Tuning a nanobody against cystatin-B

This site on cystatin-B, a cysteine protease inhibitor from Polypteridae, posed a mixed chemical problem: a binder had to cover exposed leucines and a proline while accommodating the polar groups of a neighboring helix and loop. All structures and outcomes here came from computation, with nothing measured at the bench.

Target sequence: MDEVCGGWTAVKPADDHVKAICNQAQHDVEKQEGKHYQEFLALKYRSQLVNGTNYLIEVQVAHNECLHLKIHQSLPCYGNQTKVTGVQKKKPSDELHVF

Starting nanobody: QVQLQESGGGLVQAGGSLRLSCAASGRIGIPHLMGWFRQAPGKEREFVTAILSDGRTTNYADSVKGRFTISRDNAKNTAYLQMNSLKPEDTAVYYCAGSGLSPDNPNRIDYYWGQGTQVTVSS

The two are predicted to dock like this:
């Protein structure tokens, strides 16, 4: 099932590209959340190709504790910027919904 | 070193078609995103279309929807832009762009640009 809903892809396992995005974002997420994470493992994601690329990424931060991150990666013509645009605290049982 | 090379530009009459190609070469895997941007004289570079590495997730600028089609062949590491029903306002230098995982740093996303190919649409 490769159909998109609202321009978003289906959920996919994290790949090396998404893991790199997630690693780039960790410092900013920790700053926003006021917390230091020893574990920050991207598990799965959805993407939306807009003016740039939006990612929704499930990140494991502890046993039975996840974050859902929304990250915007700029188009090349606007510089190489990756911005954290949303963070939600979630459980692994929670579905990766668009927000 | 990664290079993007565009080809297929030229002069065409309004209503005509052109097909652009963008071949990626060098120390690069399959780029996560490949796309096309254009710049008309005296204007800023604008987004035209892009495609993700799945070969199916695309986006088009409103001005080209229904007329332009992007595709990619990951085995050849090449993206294609089929431009139909061309209009004089499509006249621009067309740039291929891509993004992908850095070969030198597994935590860095690199961006790449081609040198551009001129498309001129005469009325």
């Amino acid at each position: 099932m490769d159909e998109v809903c609202g321009g978003w892809t289906a959920v996919k396992p994290a790949d090396d590209h998404v893991k790199a995005i997630c690693n780039q974002a960790q410092h900013d997420v920790e700053k926003q959340e006021g917390k230091h994470y020893q574990e920050f493992l991207a598990l799965k994601y959805r993407s939306q190709l807009v003016n740039g690329t939006n990612y929704l990424i499930e990140v494991q931060v502890a046993h039975n504790e996840c974050l859902h991150l929304k990250i915007h990666q700029s188009l090349p013509c606007y510089g190489n910027q990756t911005k954290v645009t949303g963070v939600q605290k979630k459980k692994p049982s929670d579905e990766l919904h668009v927000f | 070193q990664v290079q993007l090379q565009e080809s297929g530009g030229g002069l065409v009459q309004a209503g005509g078609s052109l097909r652009l190609s963008c071949a990626a070469s060098g120390r690069i895997g399959i780029p996560h995103l490949m796309g096309w941007f254009r710049q008309a004289p005296g204007k800023e570079r604008e987004f035209v279309t892009a495609i993700l590495s799945d070969g199916r997730t695309t986006n088009y600028a409103d001005s080209v929807k229904g007329r332009f089609t992007i595709s990619r062949d990951n085995a050849k590491n090449t993206a294609y832009l089929q431009m139909n029903s061309l209009k004089p306002e499509d006249t621009a230098v067309y740039y291929c762009a891509g993004s992908g995982l850095s070969p030198d740093n597994p935590n860095r996303i690199d961006y790449y640009w081609g040198q551009g190919t001129q498309v001129t649409v005469s009325s």

Numbering runs sequentially along each chain, without an antibody scheme. Initially, the binder's framework residues F37, F47 and W113 covered the target's L75, P76 and C77 loop. CDR2 lay over target strand residue L49, while CDR3 reached from the target helix at H17 to the loop at N80.

The first mutant, I109V, looked like a wash in silico. Shortening this CDR3 side chain kept contact with target H17, gave up A20 and added a backbone hydrogen bond to Q24. Binder F47 and N59 also each lost a contact, so gains and losses may have cancelled. The starting design remained the current lead.

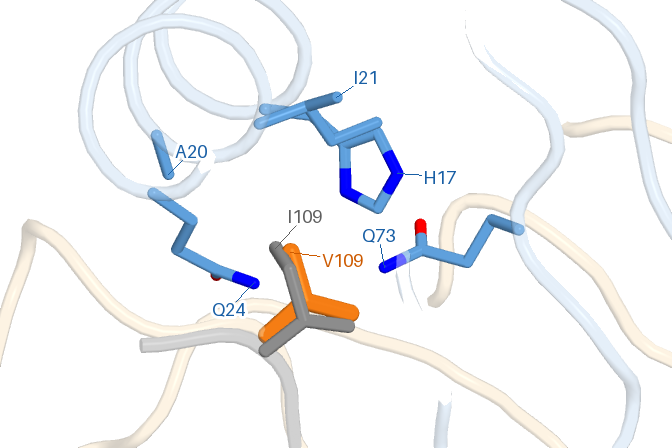
I109V beside target H17, A20 and Q24, with the old side chain gray, the new one orange and target residues blue. Only one of the repeated predictions is pictured each time, with dashes for its possible hydrogen bonds; only those that persist from model to model count as bonds in the text.

L52P was predicted to reduce affinity and was dropped. The CDR2 leucine had rested against target L49, and the mutant could not be placed reliably. Proline removes a backbone NH and restricts the chain, so it may have distorted CDR2.

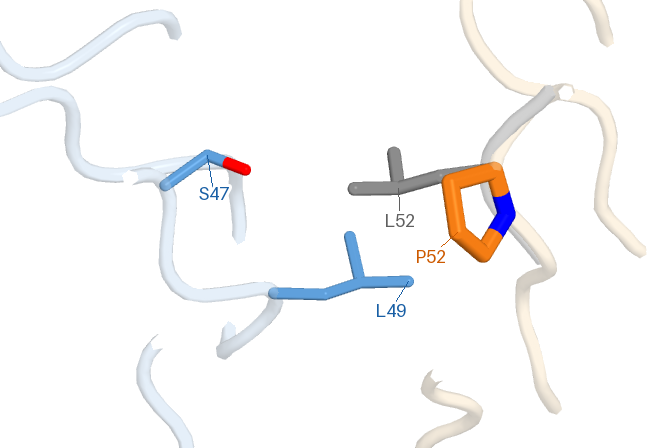
L52P overlaid on the earlier pose, near target S47 and L49.

With L52I/Y111W, the modelled grip neither tightened nor loosened. Isoleucine still covered target L49. In CDR3, tryptophan kept target P76 but exchanged tyrosine's hydrogen bonds to Q73 and the S74 backbone for one to N80, while the framework lost touch with target C77. Neither edit was kept.

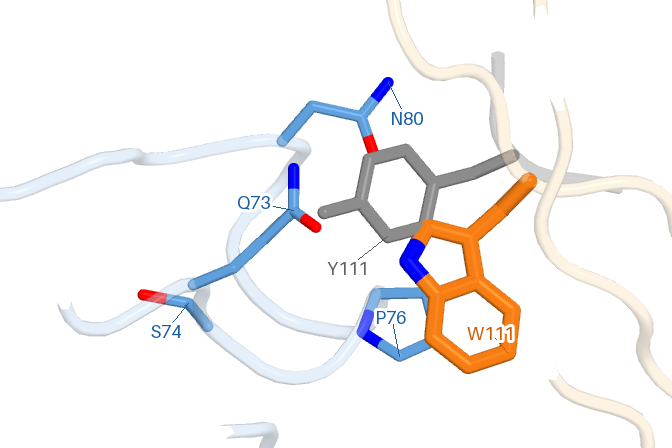
Y111W among target Q73, S74, P76 and N80.

Checked in silico, H32L/Y111R looked like a downgrade. Binder H32 in CDR1 had touched target H17, and binder Y111 had hydrogen bonded to target Q73 and S74. No dependable pose emerged to show what replaced those contacts or which edit mattered, and the current lead stood.

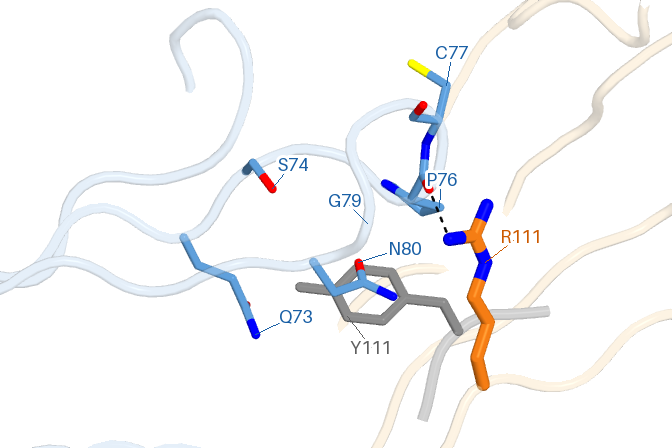
Y111R near target Q73, S74, P76 and N80.

S99Q/Y111S was predicted to enhance affinity and became the current lead. Binder S99 had made no steady contact, whereas glutamine reached target Q73 and N80, hydrogen bonding to N80 and the S74 backbone. The new serine at 111 retained target P76 and also bonded to N80. Plausibly, removing the ring let glutamine take over its polar partners, though the pair has to share the credit.

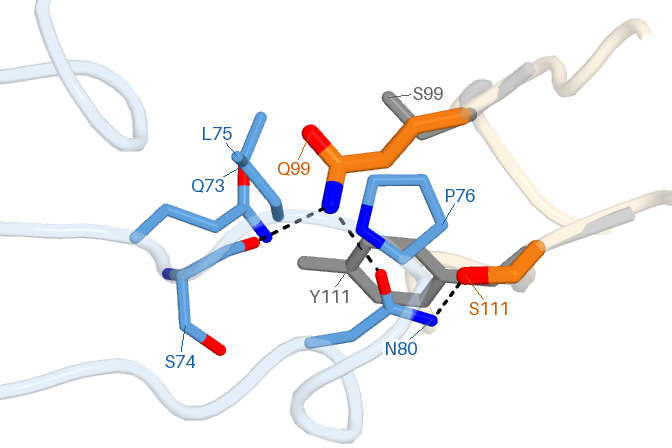
S99Q/Y111S with target Q73, S74, P76 and N80.

The predicted grip of I51M/G98N loosened sharply, and it was discarded. Binder I51 in CDR2 had only grazed target L49, as G98 in CDR3 had grazed target P76. The mutant gave no trustworthy pose, so disturbed packing within the nanobody is only a guess.

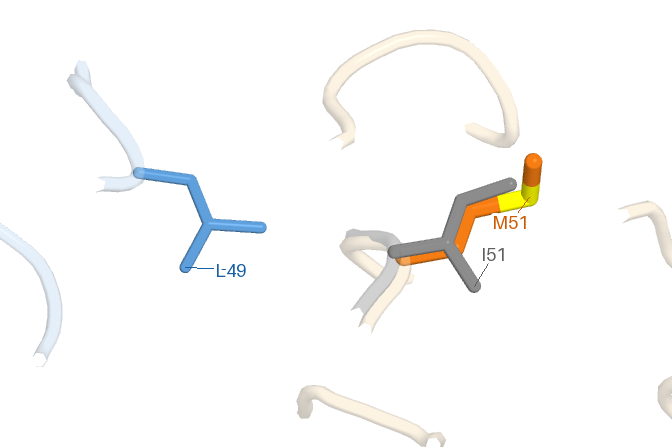
I51M superimposed on the earlier pose beside target L49.

I28T/S111Y came out as a computed downgrade, so serine stayed. Position 28 in CDR1 made no steady contact either way. The restored tyrosine touched target L75, P76 and N80 and bonded to the S74 backbone, but serine's hydrogen bond to N80 disappeared, as did binder Q99's packing there. The ring may have competed with glutamine for space.

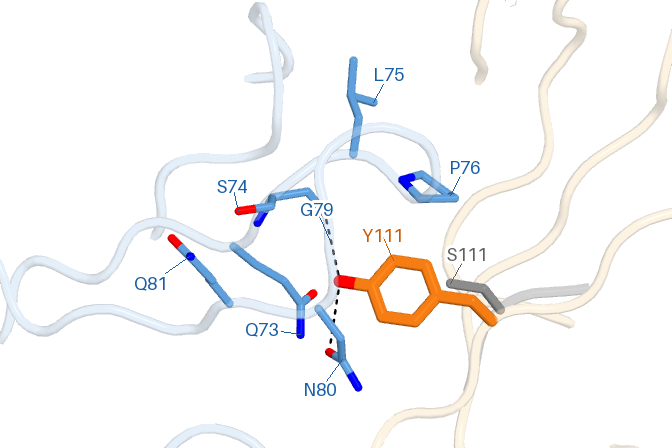
S111Y alongside target S74, L75, P76 and N80.

In the modelled complex, D110E/S111D enhanced affinity, and both CDR3 edits were carried forward. Residue 110 only brushed target N80 before and after. Aspartate at 111 lay against target P76 and N80, although it and binder Q99 now lacked hydrogen bonds to N80. Elsewhere, binder F37 gained target P76 and binder I109 gained target I21, suggesting better hydrophobic seating that cannot be assigned to either edit alone.

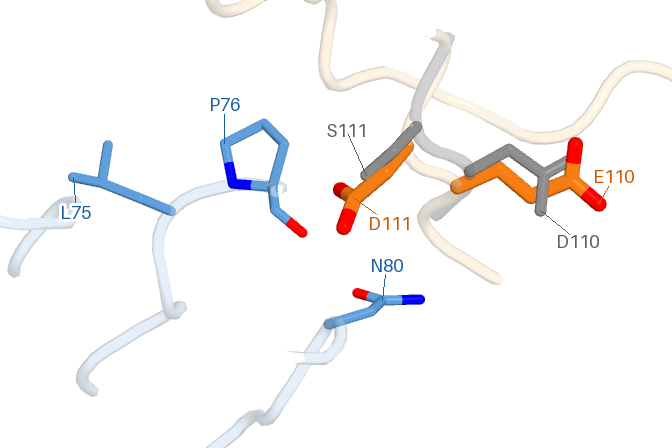
D110E/S111D near target L75, P76 and N80.

R108Y/D111L loosened the expected grip greatly and was rejected. CDR3 residue 108 remained at the fringe of the target helix. Leucine touched target P76, G79 and N80, but binder N107 lost target N23 and binder I109 lost target Q24. Added contact with the loop seemed to come at the helix's expense.

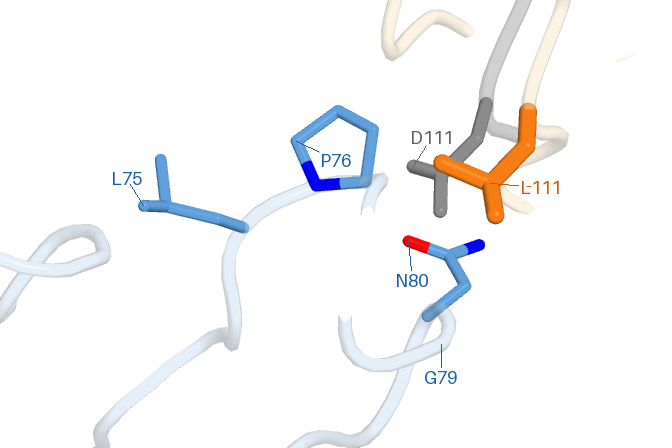
D111L against target P76, G79 and N80.

Run in silico, G100E/L101V looked like a major downgrade and was not kept. In CDR3, glutamate gained a hydrogen bond to target H17, while residue 101 moved from target D16 to A20 and binder I109 stopped packing against target Q24. Losing glycine's flexibility, bringing an acid near target D16 or shortening the leucine could each have outweighed the new bond.

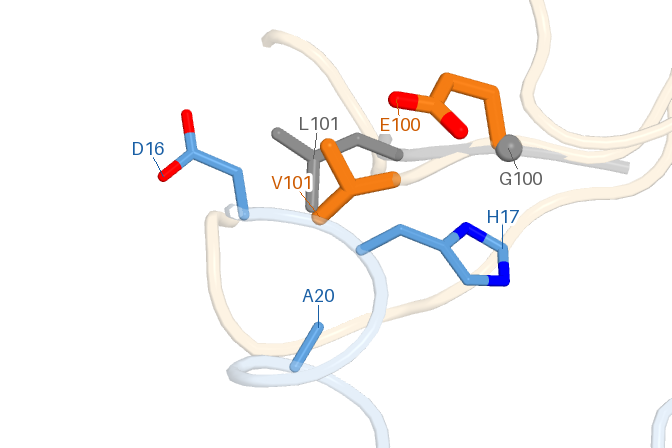
G100E/L101V beside target D16, H17 and A20.

G29F/N107F was predicted to be affinity-neutral, leaving the current lead in place. CDR1 residue 29 found no steady partner, and phenylalanine at CDR3 position 107 touched target N23 as asparagine had. Binder L101 picked up target H17 without evident benefit.

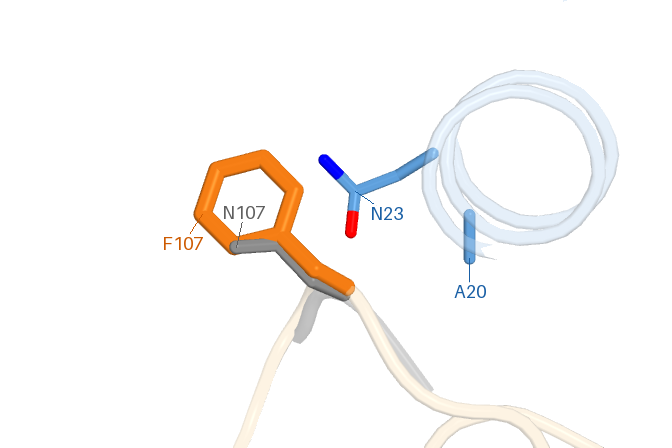
N107F from the double mutant, near target A20 and N23.

With N107F alone, the computed grip again held level, and asparagine was retained. Contact with target N23 persisted, while binder T57 lost target T9. Presumably this polar spot on the helix offered a ring little extra to bury.

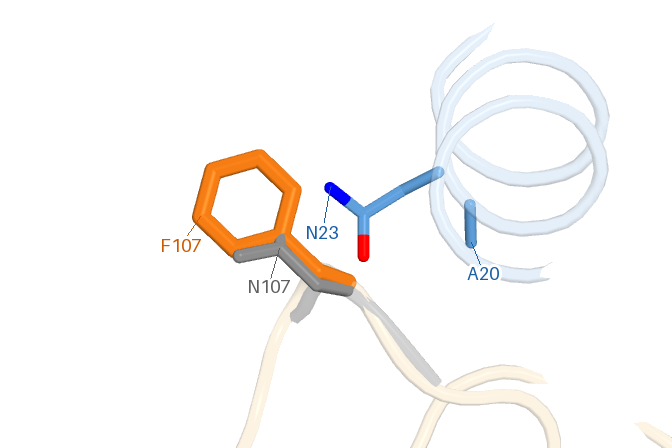
N107F with target A20 and N23.

T57S looked like an upgrade in silico and joined the current lead. The CDR2 threonine had packed against target T9, whereas serine only skimmed T9 and L49. The contacts do not explain the gain, though losing the branching methyl might have let CDR2 settle more comfortably.

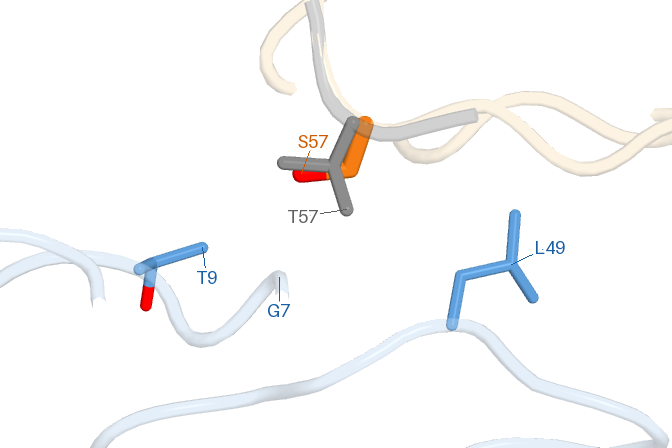
T57S near target G7, T9 and L49.

D111L alone was predicted to reduce affinity severely, so aspartate stayed. Leucine extended the contact from target P76 to G79 and N80. Binder D54 gained a salt bridge to target K12 and binder Q99 a hydrogen bond to target N80, yet binder I109 again lost its packing on target Q24. Leucine thus sufficed for a large loss, perhaps because its branched, nonpolar tip sat awkwardly on this loop and shifted CDR3.

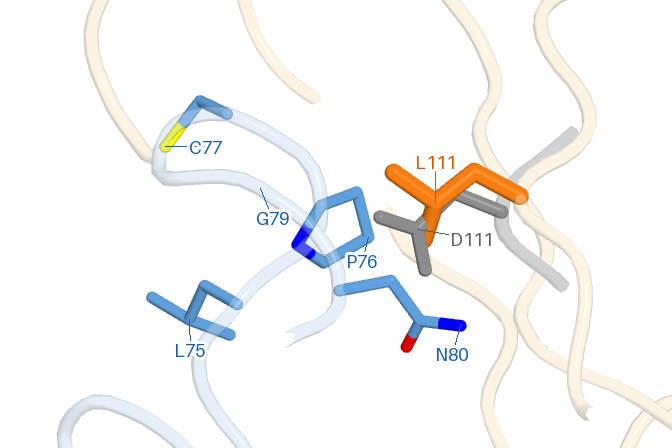
D111L beside target L75, P76, G79 and N80.

The modelled grip of I109Y loosened markedly, and the edit was dropped. Isoleucine had fitted among target H17, A20, I21 and Q24, with backbone hydrogen bonds to Q24 and N80. Tyrosine bonded to H17 and reached Q73 but abandoned A20 and Q24, and binder N107 stopped packing on target N23. The ring was probably too large for that niche.

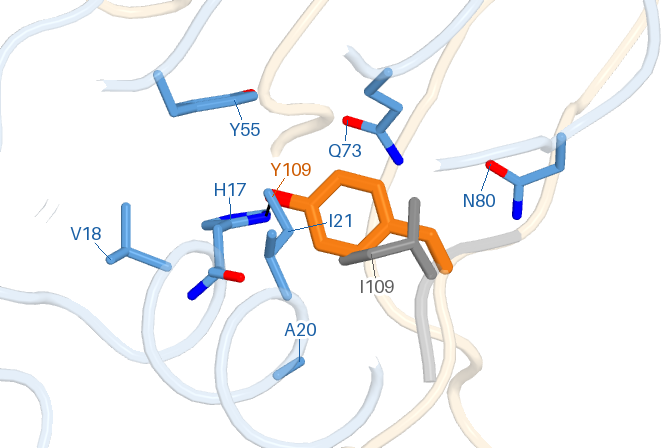
I109Y among target H17, A20, I21, Q73 and N80.

Checked computationally, T58L looked like a large downgrade and went no further. Leucine pressed on target L49, which the CDR2 threonine had hardly reached. However, binder N59 lost both L49 and its bond to the target V50 backbone, and binder R56 came close to target K12. Displacing a useful neighbor and pairing positive charges could explain the cost.

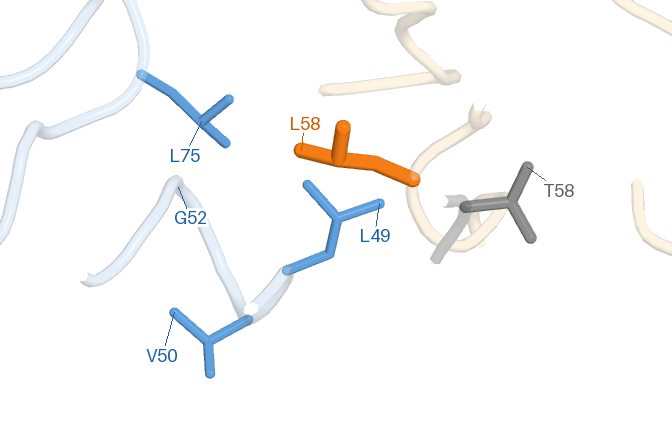
T58L next to target L49, V50 and L75.

I51Y/G98F was a strongly affinity-reducing change in the prediction and was also discarded. The original residues had made only glancing contact with target L49 and P76, and the mutant could not be positioned with confidence. Both attempts at this pair replaced glycine and isoleucine together, so either position might have been responsible.

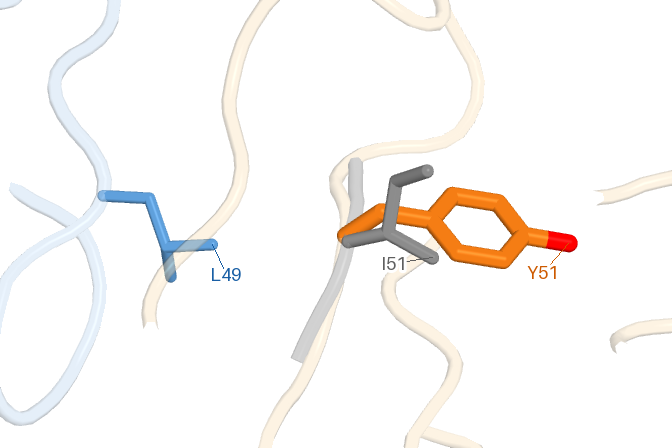
I51Y laid over the earlier pose near target L49.

The expected grip of L33V/R108E slackened greatly, and neither edit survived. In CDR1, valine lost leucine's contact with target P76 and merely skirted L49, T53 and Y55. Residue 108 stayed peripheral despite its reversed charge. Hydrogen bonds from binder H32 to target Y55 and from binder I109 to target Q24 also vanished, apparently outweighing a regained salt bridge to target K12.

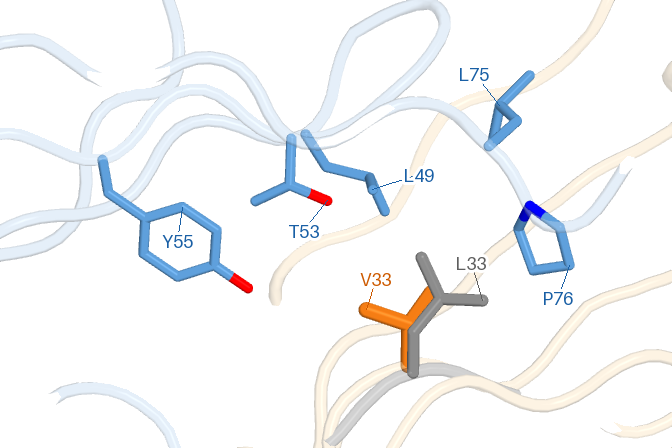
L33V with target L49, T53, Y55 and P76.

N59Q/I109P looked like a steep downgrade in silico and was set aside. The longer CDR2 amide moved its hydrogen bond from the backbone of target V50 to that of N51. Proline at 109 lost target A20, I21 and the backbone bond to Q24. Poorer helix coverage is a plausible cause, although the edits were not separated.

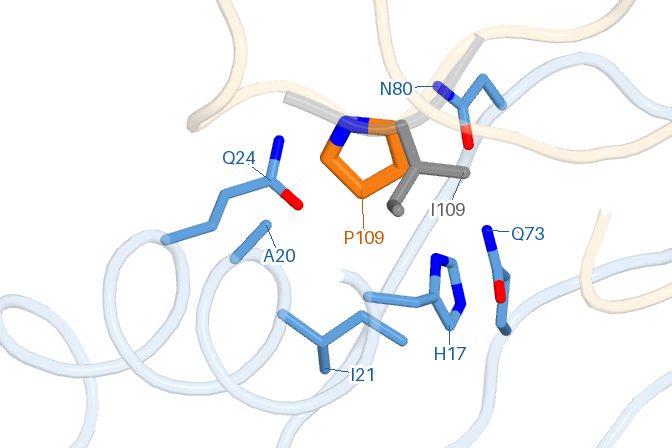
I109P beside target H17, A20, I21 and Q24.

The best design overall was T57S/S99Q/D110E/Y111D, predicted to bind far better than the start, with moderate confidence in its modelled interface.

Final sequence: QVQLQESGGGLVQAGGSLRLSCAASGRIGIPHLMGWFRQAPGKEREFVTAILSDGRSTNYADSVKGRFTISRDNAKNTAYLQMNSLKPEDTAVYYCAGQGLSPDNPNRIEDYWGQGTQVTVSS

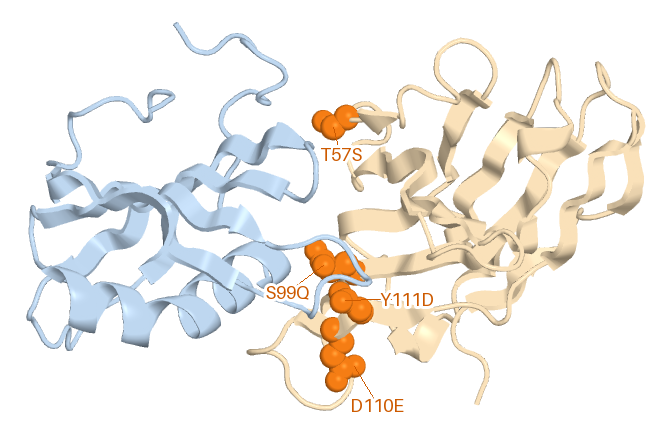
The final complex, with the target pale blue, the binder pale orange and the T57S/S99Q/D110E/Y111D side chains as orange spheres.

For this target, the predictions favor hydrophobic cover for its L75, P76 and C77 loop, supplied by binder L33, F37, F47 and W113. They favor an aliphatic residue at binder position 52 over target L49, with binder N59 bonding to the adjacent backbone and serine at 57. Against the target helix, binder 109 did best as isoleucine or valine, supported by binder H32 and L101, while 107 accepted either an amide or a ring. Near target Q73, S74 and N80, the preferred combination was glutamine at binder 99 with a small polar residue at 111, best as aspartate alongside E110.

The predictions argue against proline at binder 52, leucine at 58 or 111 and tyrosine at 109. On evidence from paired edits only, they also discourage disturbing binder L33, I51, G98 or G100. An added contact deserves caution whenever it costs neighboring residues their hold on the target's helix or strand.